Target, bacterial holo-[acyl-carrier-protein] synthase: MIVGIGIDVVDPERLSRVLDSIGERVFTARELAACAGRADRIQALAARFAAKEACLKALGTGVDEGALRHVEIVPGDGGPPQLRVSGALAARARERRVRTAHVSMTHERGVAAAVVILEGTTTGASRRARPSDRTSWTLATVSSGTW

Starting design, a 94-residue minibinder: SRRELLERILAMSDEELAEFIRRLFSEDEITPEMRDFSRVVLENLGSLSASQARVIYREMKKIYERAPPAHEDFYFNILVLLMIRRSDAVADLM

A model of the two together, with the target as the first chain:
Amino acid sequence: MIVGIGIDVVDPERLSRVLDSIGERVFTARELAACAGRADRIQALAARFAAKEACLKALGTGVDEGALRHVEIVPGDGGPPQLRVSGALAARARERRVRTAHVSMTHERGVAAAVVILEGTTTGASRRARPSDRTSWTLATVSSGTW
Amino acid sequence: SRRELLERILAMSDEELAEFIRRLFSEDEITPEMRDFSRVVLENLGSLSASQARVIYREMKKIYERAPPAHEDFYFNILVLLMIRRSDAVADLM
């Protein structure tokens, strides 16, 4: 079932003004590398920032609960991008009983946007992830059709 | 309530807001009240005047510069969102 949903929009121009000073603190090396050399680099990074914000909204939390780098957008292998969550945000996702996260991103003149949908189990269900076996843990695990 | 906190913040003068922040953030540990303040501000960035956004940025930056490593991300995230969402007010303060 859906246990959380978030949407966010970012102005790529606003991000570009600050990217040199904050980029390595906000984005992972993998995210920066995935966007490097692209004609739409600023827009692609802005969409990833929007995805980080959307993920926090979907978790019912704010940036006050963890680092923005702990929400990572990972390139898809022929499929949609995948969302990975770590640190304190992974603990929050576990508390919310999240099993799968979906992310979609887009950008168009002056706007970058992302949506995050979190799927999981209800509080009354005793279903658990198996941490050490190949089953999904929280948001940082593979969902069907991704990486 | 968070709505009452927002109404208080919006009604404060710049000097009152600066003093409120300095009192609230006087300890190294992150308290529930500090988290409520952060959440209210970040969820209502569009309601802040340009001068209020500047005051919050300046005070948070001072706190960030002396923050213990365990809390750096908390303060950095506030600064980042002000820089991105309120660049109209704070870009020249970076």

The site on the target centred on a hydrophobic patch formed by L15, V18, I22, V26 and F49. Around it lay the basic R14, R17 and R25, the acidic D8 and E53, and a loop running from G62 to A67. The binder laid its fifth helix across this surface, while its third helix reached the loop. All structures and outcomes here are a model's predictions, unverified by measurement. Each mutant was built on and compared with the incumbent, the best design so far.

The F74L and N77E mutant was predicted to bind far less tightly than the incumbent, the starting design. In the binder's fifth helix, L74 kept the old phenylalanine's contact with target D64. N77, however, had hydrogen-bonded to the target's backbone at V63 and G66. Glutamate lost those bonds and brought a negative charge near target E53, a plausible penalty, though the paired edits could not be judged separately.

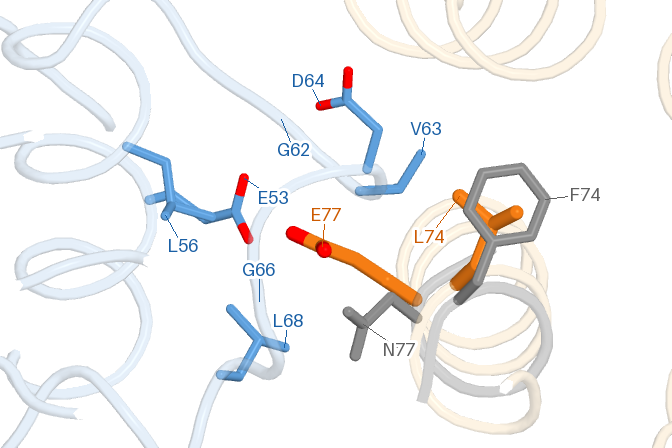
F74L and N77E near target E53, V63, D64 and G66, with old side chains gray, new ones orange and target residues blue. Each close-up shows one of several predicted models, with close polar atoms joined by dashes; the discussion ignores those that don't recur across predictions.

D73S seemed to diminish the modelled affinity. The binder's aspartate had rested against A67 in the target's loop, whereas the smaller serine hardly reached it. Losing that contact, or the negative charge, may have been the cost.

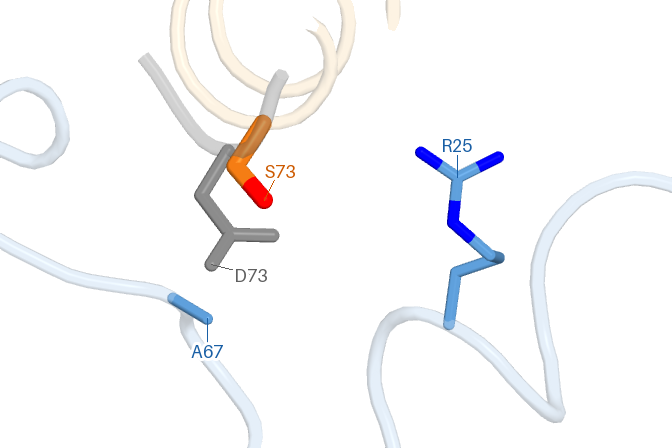
D73S with target R25 and A67.

For F76Y, the computed call was that binding went down. The binder's phenylalanine had lain against target I22, R25 and V26. Tyrosine added a hydrogen bond to the target's S21 backbone but lost V26, and binder V80 came away from target F49. The new polar bond apparently did not repay the lost hydrophobic packing.

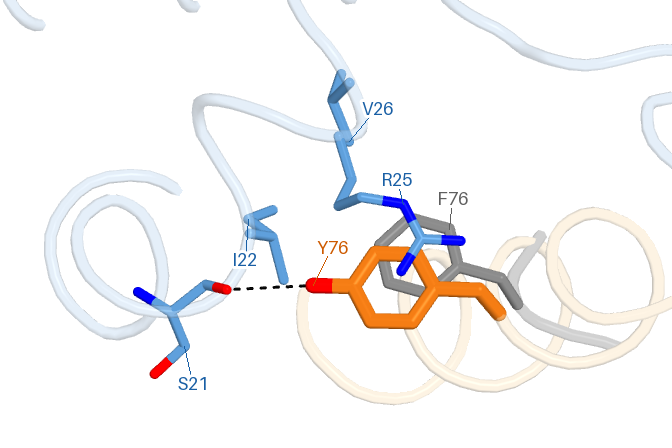
F76Y among target S21, I22, R25 and V26.

The mutant carrying F74H and R85W was expected to hold the target less tightly than the incumbent. Binder H74 stayed against target D64 and hydrogen-bonded to its backbone. Further along the helix, R85 had made a salt bridge with target D8 and a hydrogen bond to the V9 backbone; tryptophan exchanged these for packing on V10 and R14. Binder V80 and I84 also lost some hydrophobic contact, and either edit could have been responsible.

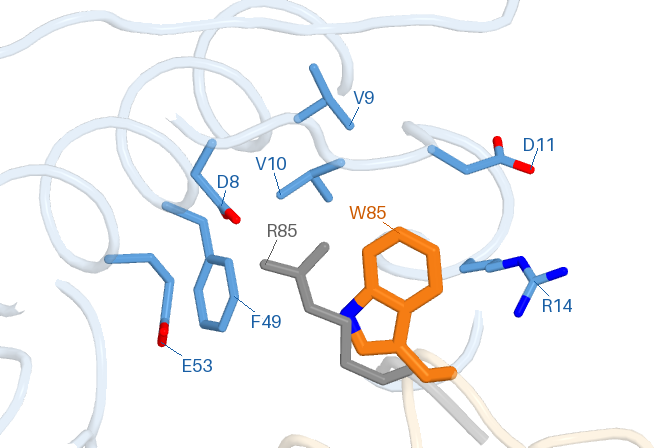
R85W near target D8, V9, V10 and R14.

N77E alone appeared to lower the predicted affinity. The binder's glutamate found hydrogen bonds to the target's backbone at A67 and L68, but gave up those at V63 and G66. An asparagine amide can both donate and accept hydrogen bonds, while a carboxylate only accepts, which may explain the poorer match. The drop was smaller than with F74L alongside, suggesting that the leucine had added to the earlier loss.

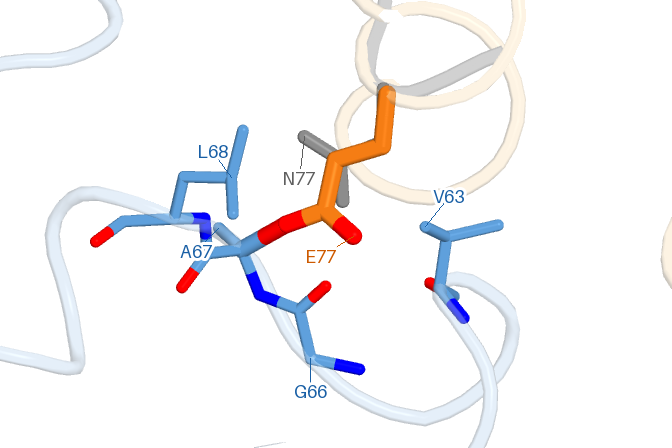
N77E beside target V63, G66, A67 and L68.

With M83Q, predicted binding was essentially flat. The binder's methionine had touched target V18 and I22, and glutamine kept only V18. This position seemed able to take a polar side chain of similar length.

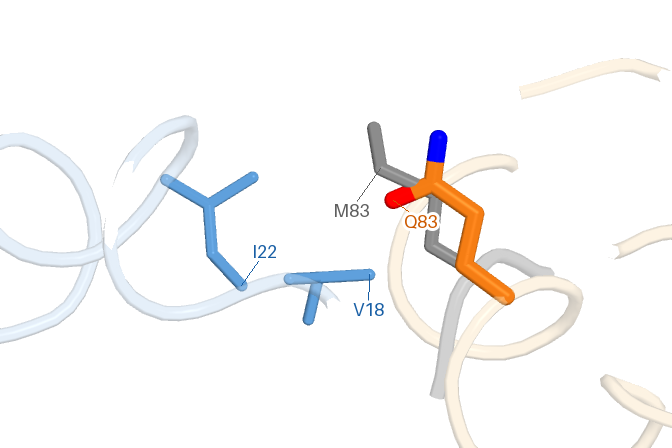
M83Q next to target V18 and I22.

The R39Q and D73P mutant was modelled as binding less tightly than the incumbent. In the binder's third helix, R39 had leaned on target T61, while glutamine only grazed G62 and V63. Proline at binder position 73 lost target A67 and made no lasting contact, and it can also strain a helix. The result echoed D73S, although R39Q may have contributed.

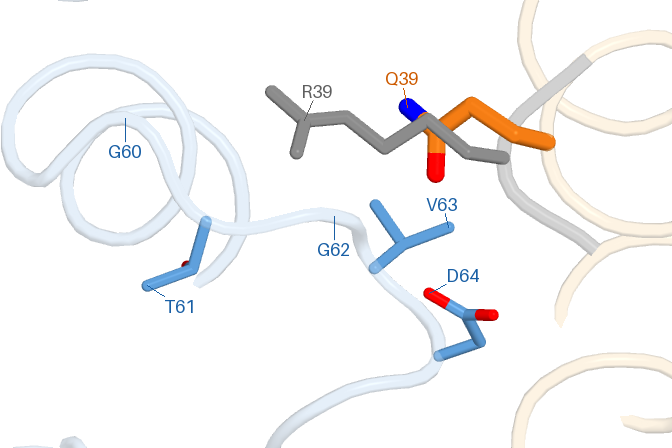
R39Q along the target stretch from G60 to D64.

L81W seemed to weaken the computed affinity. The binder's leucine had fitted among target F49, E53 and V63. Tryptophan hydrogen-bonded to E53 and retained V63 but lost F49. Its broad, rigid ring may have been awkward here, though the contacts alone did not settle the cause.

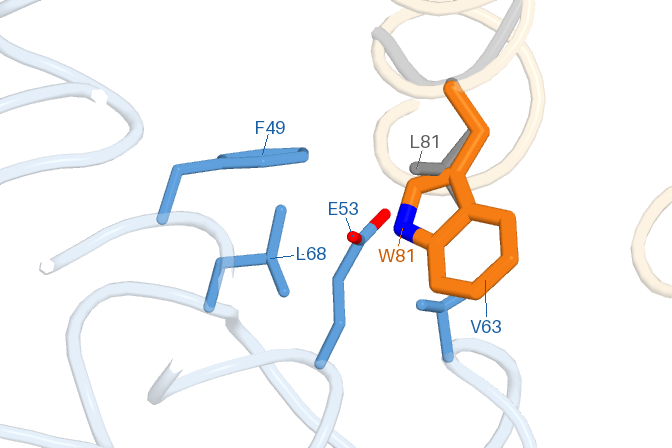
L81W among target F49, E53, V63 and L68.

For Y64S with L81Q, the prediction was little change in binding. Serine in the binder's fourth helix dropped the tyrosine's hydrogen bond to target R25. Binder Q81 lost the leucine's packing but hydrogen-bonded to target E53. Unless the edits offset each other, the tyrosine was dispensable and position 81 could accept a flexible polar residue.

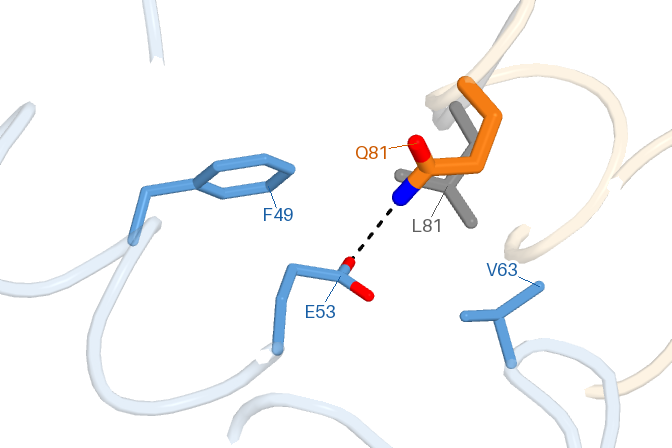
L81Q with target F49, E53 and V63.

The mutant combining V80F and R85Y was predicted to bind much less tightly than the incumbent. Binder V80 had sat against target I22, V26 and F49, and phenylalanine reached V18 and L68 as well. Binder Y85 lost the links to target D8 and V9 and settled against F49, from which binder I84 withdrew. The new rings may have crowded the patch: touching more residues did not mean fitting better.

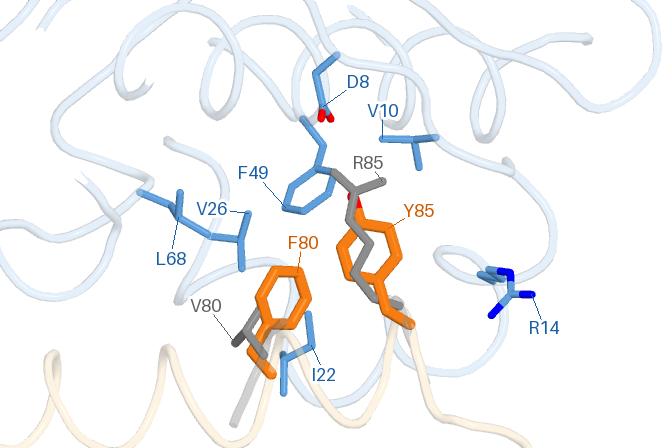
V80F and R85Y with target D8, R14, I22, V26, F49 and L68.

S38G with S87G seemed to leave the modelled affinity intact. Binder S38 had only brushed target D64, and binder S87 had hydrogen-bonded to target R17. Neither glycine kept a lasting contact, which suggested that these serines contributed little.

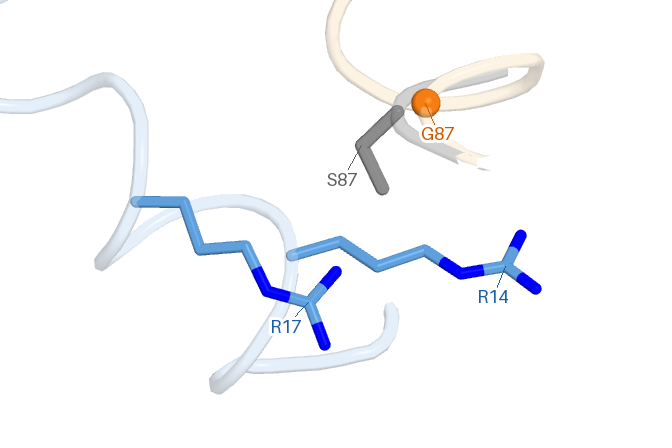
S87G near target R14 and R17.

The computed call for L42Q with F76Y was that binding held about level. In the binder's third helix, L42 had scarcely met target V63, whereas glutamine lay against G62 and hydrogen-bonded to the V63 backbone. Binder R39 also gained a hydrogen bond to target T61. Binder Y76 again lacked the contact with target V26. Since F76Y alone had been unfavorable, the added bonds to the loop may have compensated.

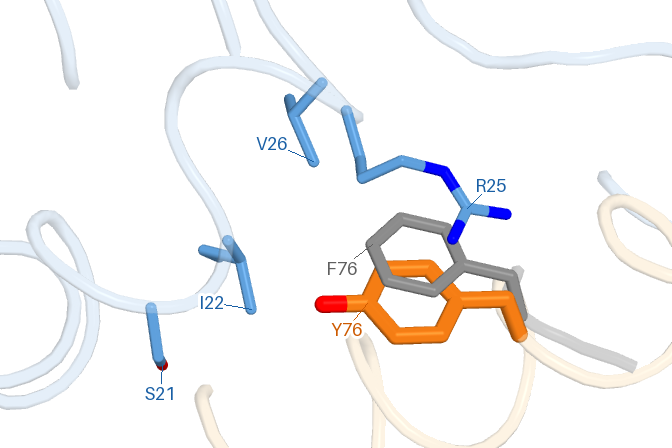
F76Y beside target S21, I22, R25 and V26.

The R35D and I84H mutant was expected to bind far less tightly than the incumbent. The model could not place it with confidence, so its contacts could not be read. Binder R35 had hydrogen-bonded to the backbone of target D64, and binder I84 had nestled among target L15, I22 and F49. An acid near D64 and a polar ring in the hydrophobic patch were both plausible liabilities.

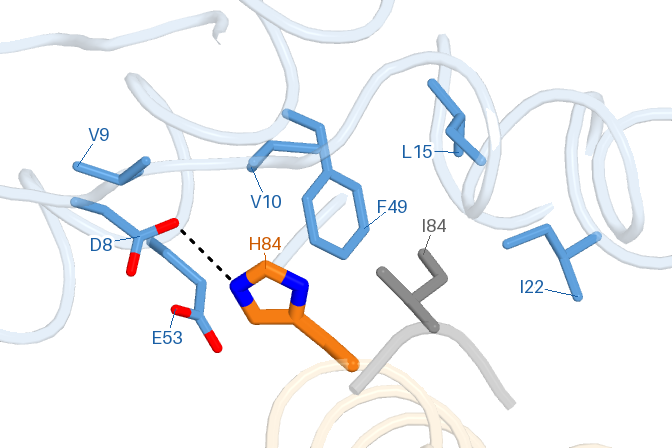
I84H with target L15, I22 and F49.

R85K appeared to preserve the predicted affinity. The binder's lysine kept the salt bridge to target D8 and the hydrogen bonds to V9 and R14, and added a salt bridge to E53. Elsewhere, binder N77 lost its bond to the target's V63 backbone. Either basic side chain seemed suited to this acidic corner.

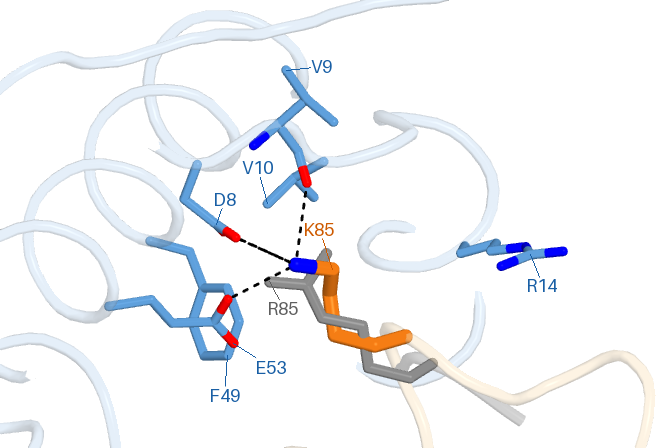
R85K near target D8, V9, R14 and E53.

For E72S with A91D, predicted binding went up. Neither original residue, both in the binder's fifth helix, had held a lasting contact with the target. S72 now hydrogen-bonded to target R25 through both backbone and side chain, while D91 formed a salt bridge with target R17. Binder S87 engaged target R14, and binder R35 paired with target D64. Engaging the arginines around the patch probably helped, though neither edit could be credited alone. Both were carried forward in the new incumbent.

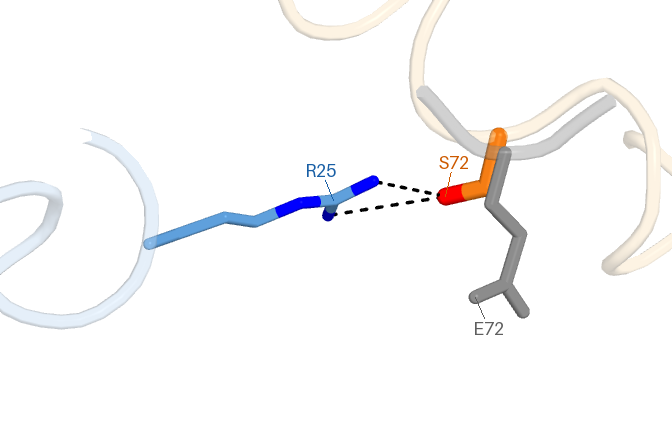
E72S beside target R25.

The R39M and F76A mutant was modelled as binding far less tightly than this incumbent. Binder R39 had touched target T61 and formed a salt bridge with D64; methionine merely rested against D64, and binder R35 lost its bridge too. Alanine at binder position 76 abandoned target I22 and V26 and hardly reached R25. Removing the ring probably left a gap over the patch, but the lost charge pairs could also have mattered.

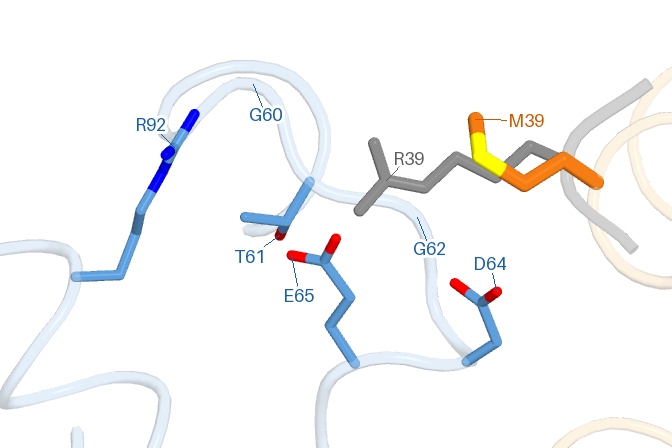
R39M near target T61, D64 and E65.

R85Y seemed to leave the computed affinity about where it was. The binder's tyrosine replaced the salt bridge to target D8 with a hydrogen bond, lost the bond to V9, and lay against V10 and F49. Its backbone still bonded to target R14. A positive charge thus appeared optional here. The large loss with V80F and R85Y now pointed toward V80F or the combination, although the incumbent had changed in between.

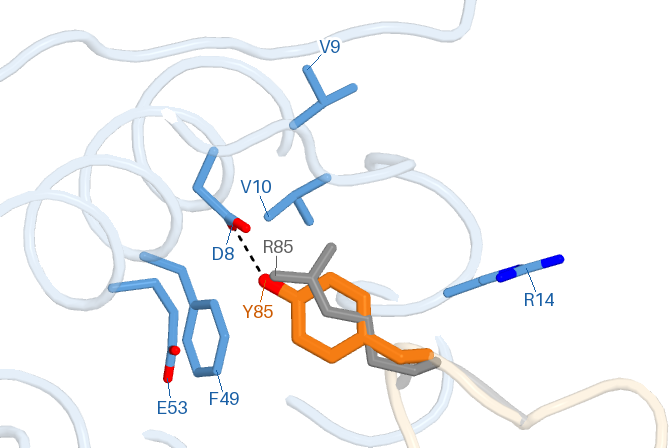
R85Y among target D8, V10, R14 and F49.

The computed call for L81R was that binding went up. The binder's arginine gave up the leucine's contact with target F49, but formed a salt bridge with E53, hydrogen-bonded to the V63 backbone and packed against V63 and L68. Binder R85 also paired with target E53. Tryptophan and glutamine had hydrogen-bonded to that acid without an overall gain, so the likely advantage was a positive charge on a long, flexible chain. The edit was kept.

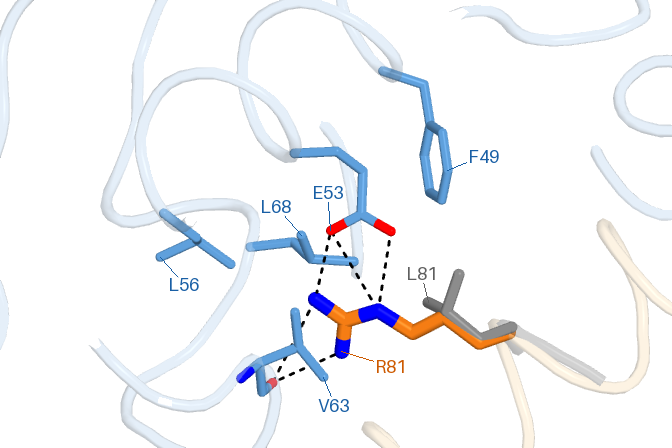
L81R among target F49, E53, V63 and L68.

That mutant was the best design overall. It carried E72S, L81R and A91D, had a confidently modelled interface, and was predicted to bind more tightly than the start. The salt bridge from binder D91 to target R17 was not among its final contacts, leaving the role of that edit uncertain.

Final design: SRRELLERILAMSDEELAEFIRRLFSEDEITPEMRDFSRVVLENLGSLSASQARVIYREMKKIYERAPPAHSDFYFNILVRLMIRRSDAVDDLM

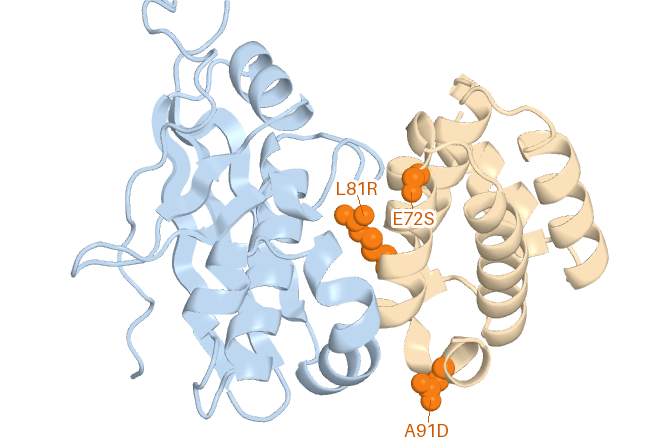
The whole final complex, with the target pale blue, the binder pale orange and the side chains that differ from the start as orange spheres.

Overall, the predictions favored a binder whose fifth helix covered the target's hydrophobic patch and met the surrounding charges with suitable partners. Over the patch, they favored phenylalanine at binder position 76 and, on the evidence of paired edits, valine at 80 and isoleucine at 84. Arginine at 81 suited target E53, and asparagine at 77 suited the backbone of the target's loop. Aspartate at 73 and serine at 72, the latter introduced together with aspartate at 91, served target R25, while the binder's R35 and R39 paired with target D64. Binder position 85 accepted arginine, lysine or tyrosine, each able to bond with target D8, and positions 38, 64, 83 and 87 appeared forgiving.

The single edits that the predictions disfavored were serine at 73, tyrosine at 76 unless compensated, glutamate at 77 and tryptophan at 81. Paired edits also cautioned against stripping the ring from 76, enlarging 80, making 84 polar, or removing the positive charges that faced the target's loop.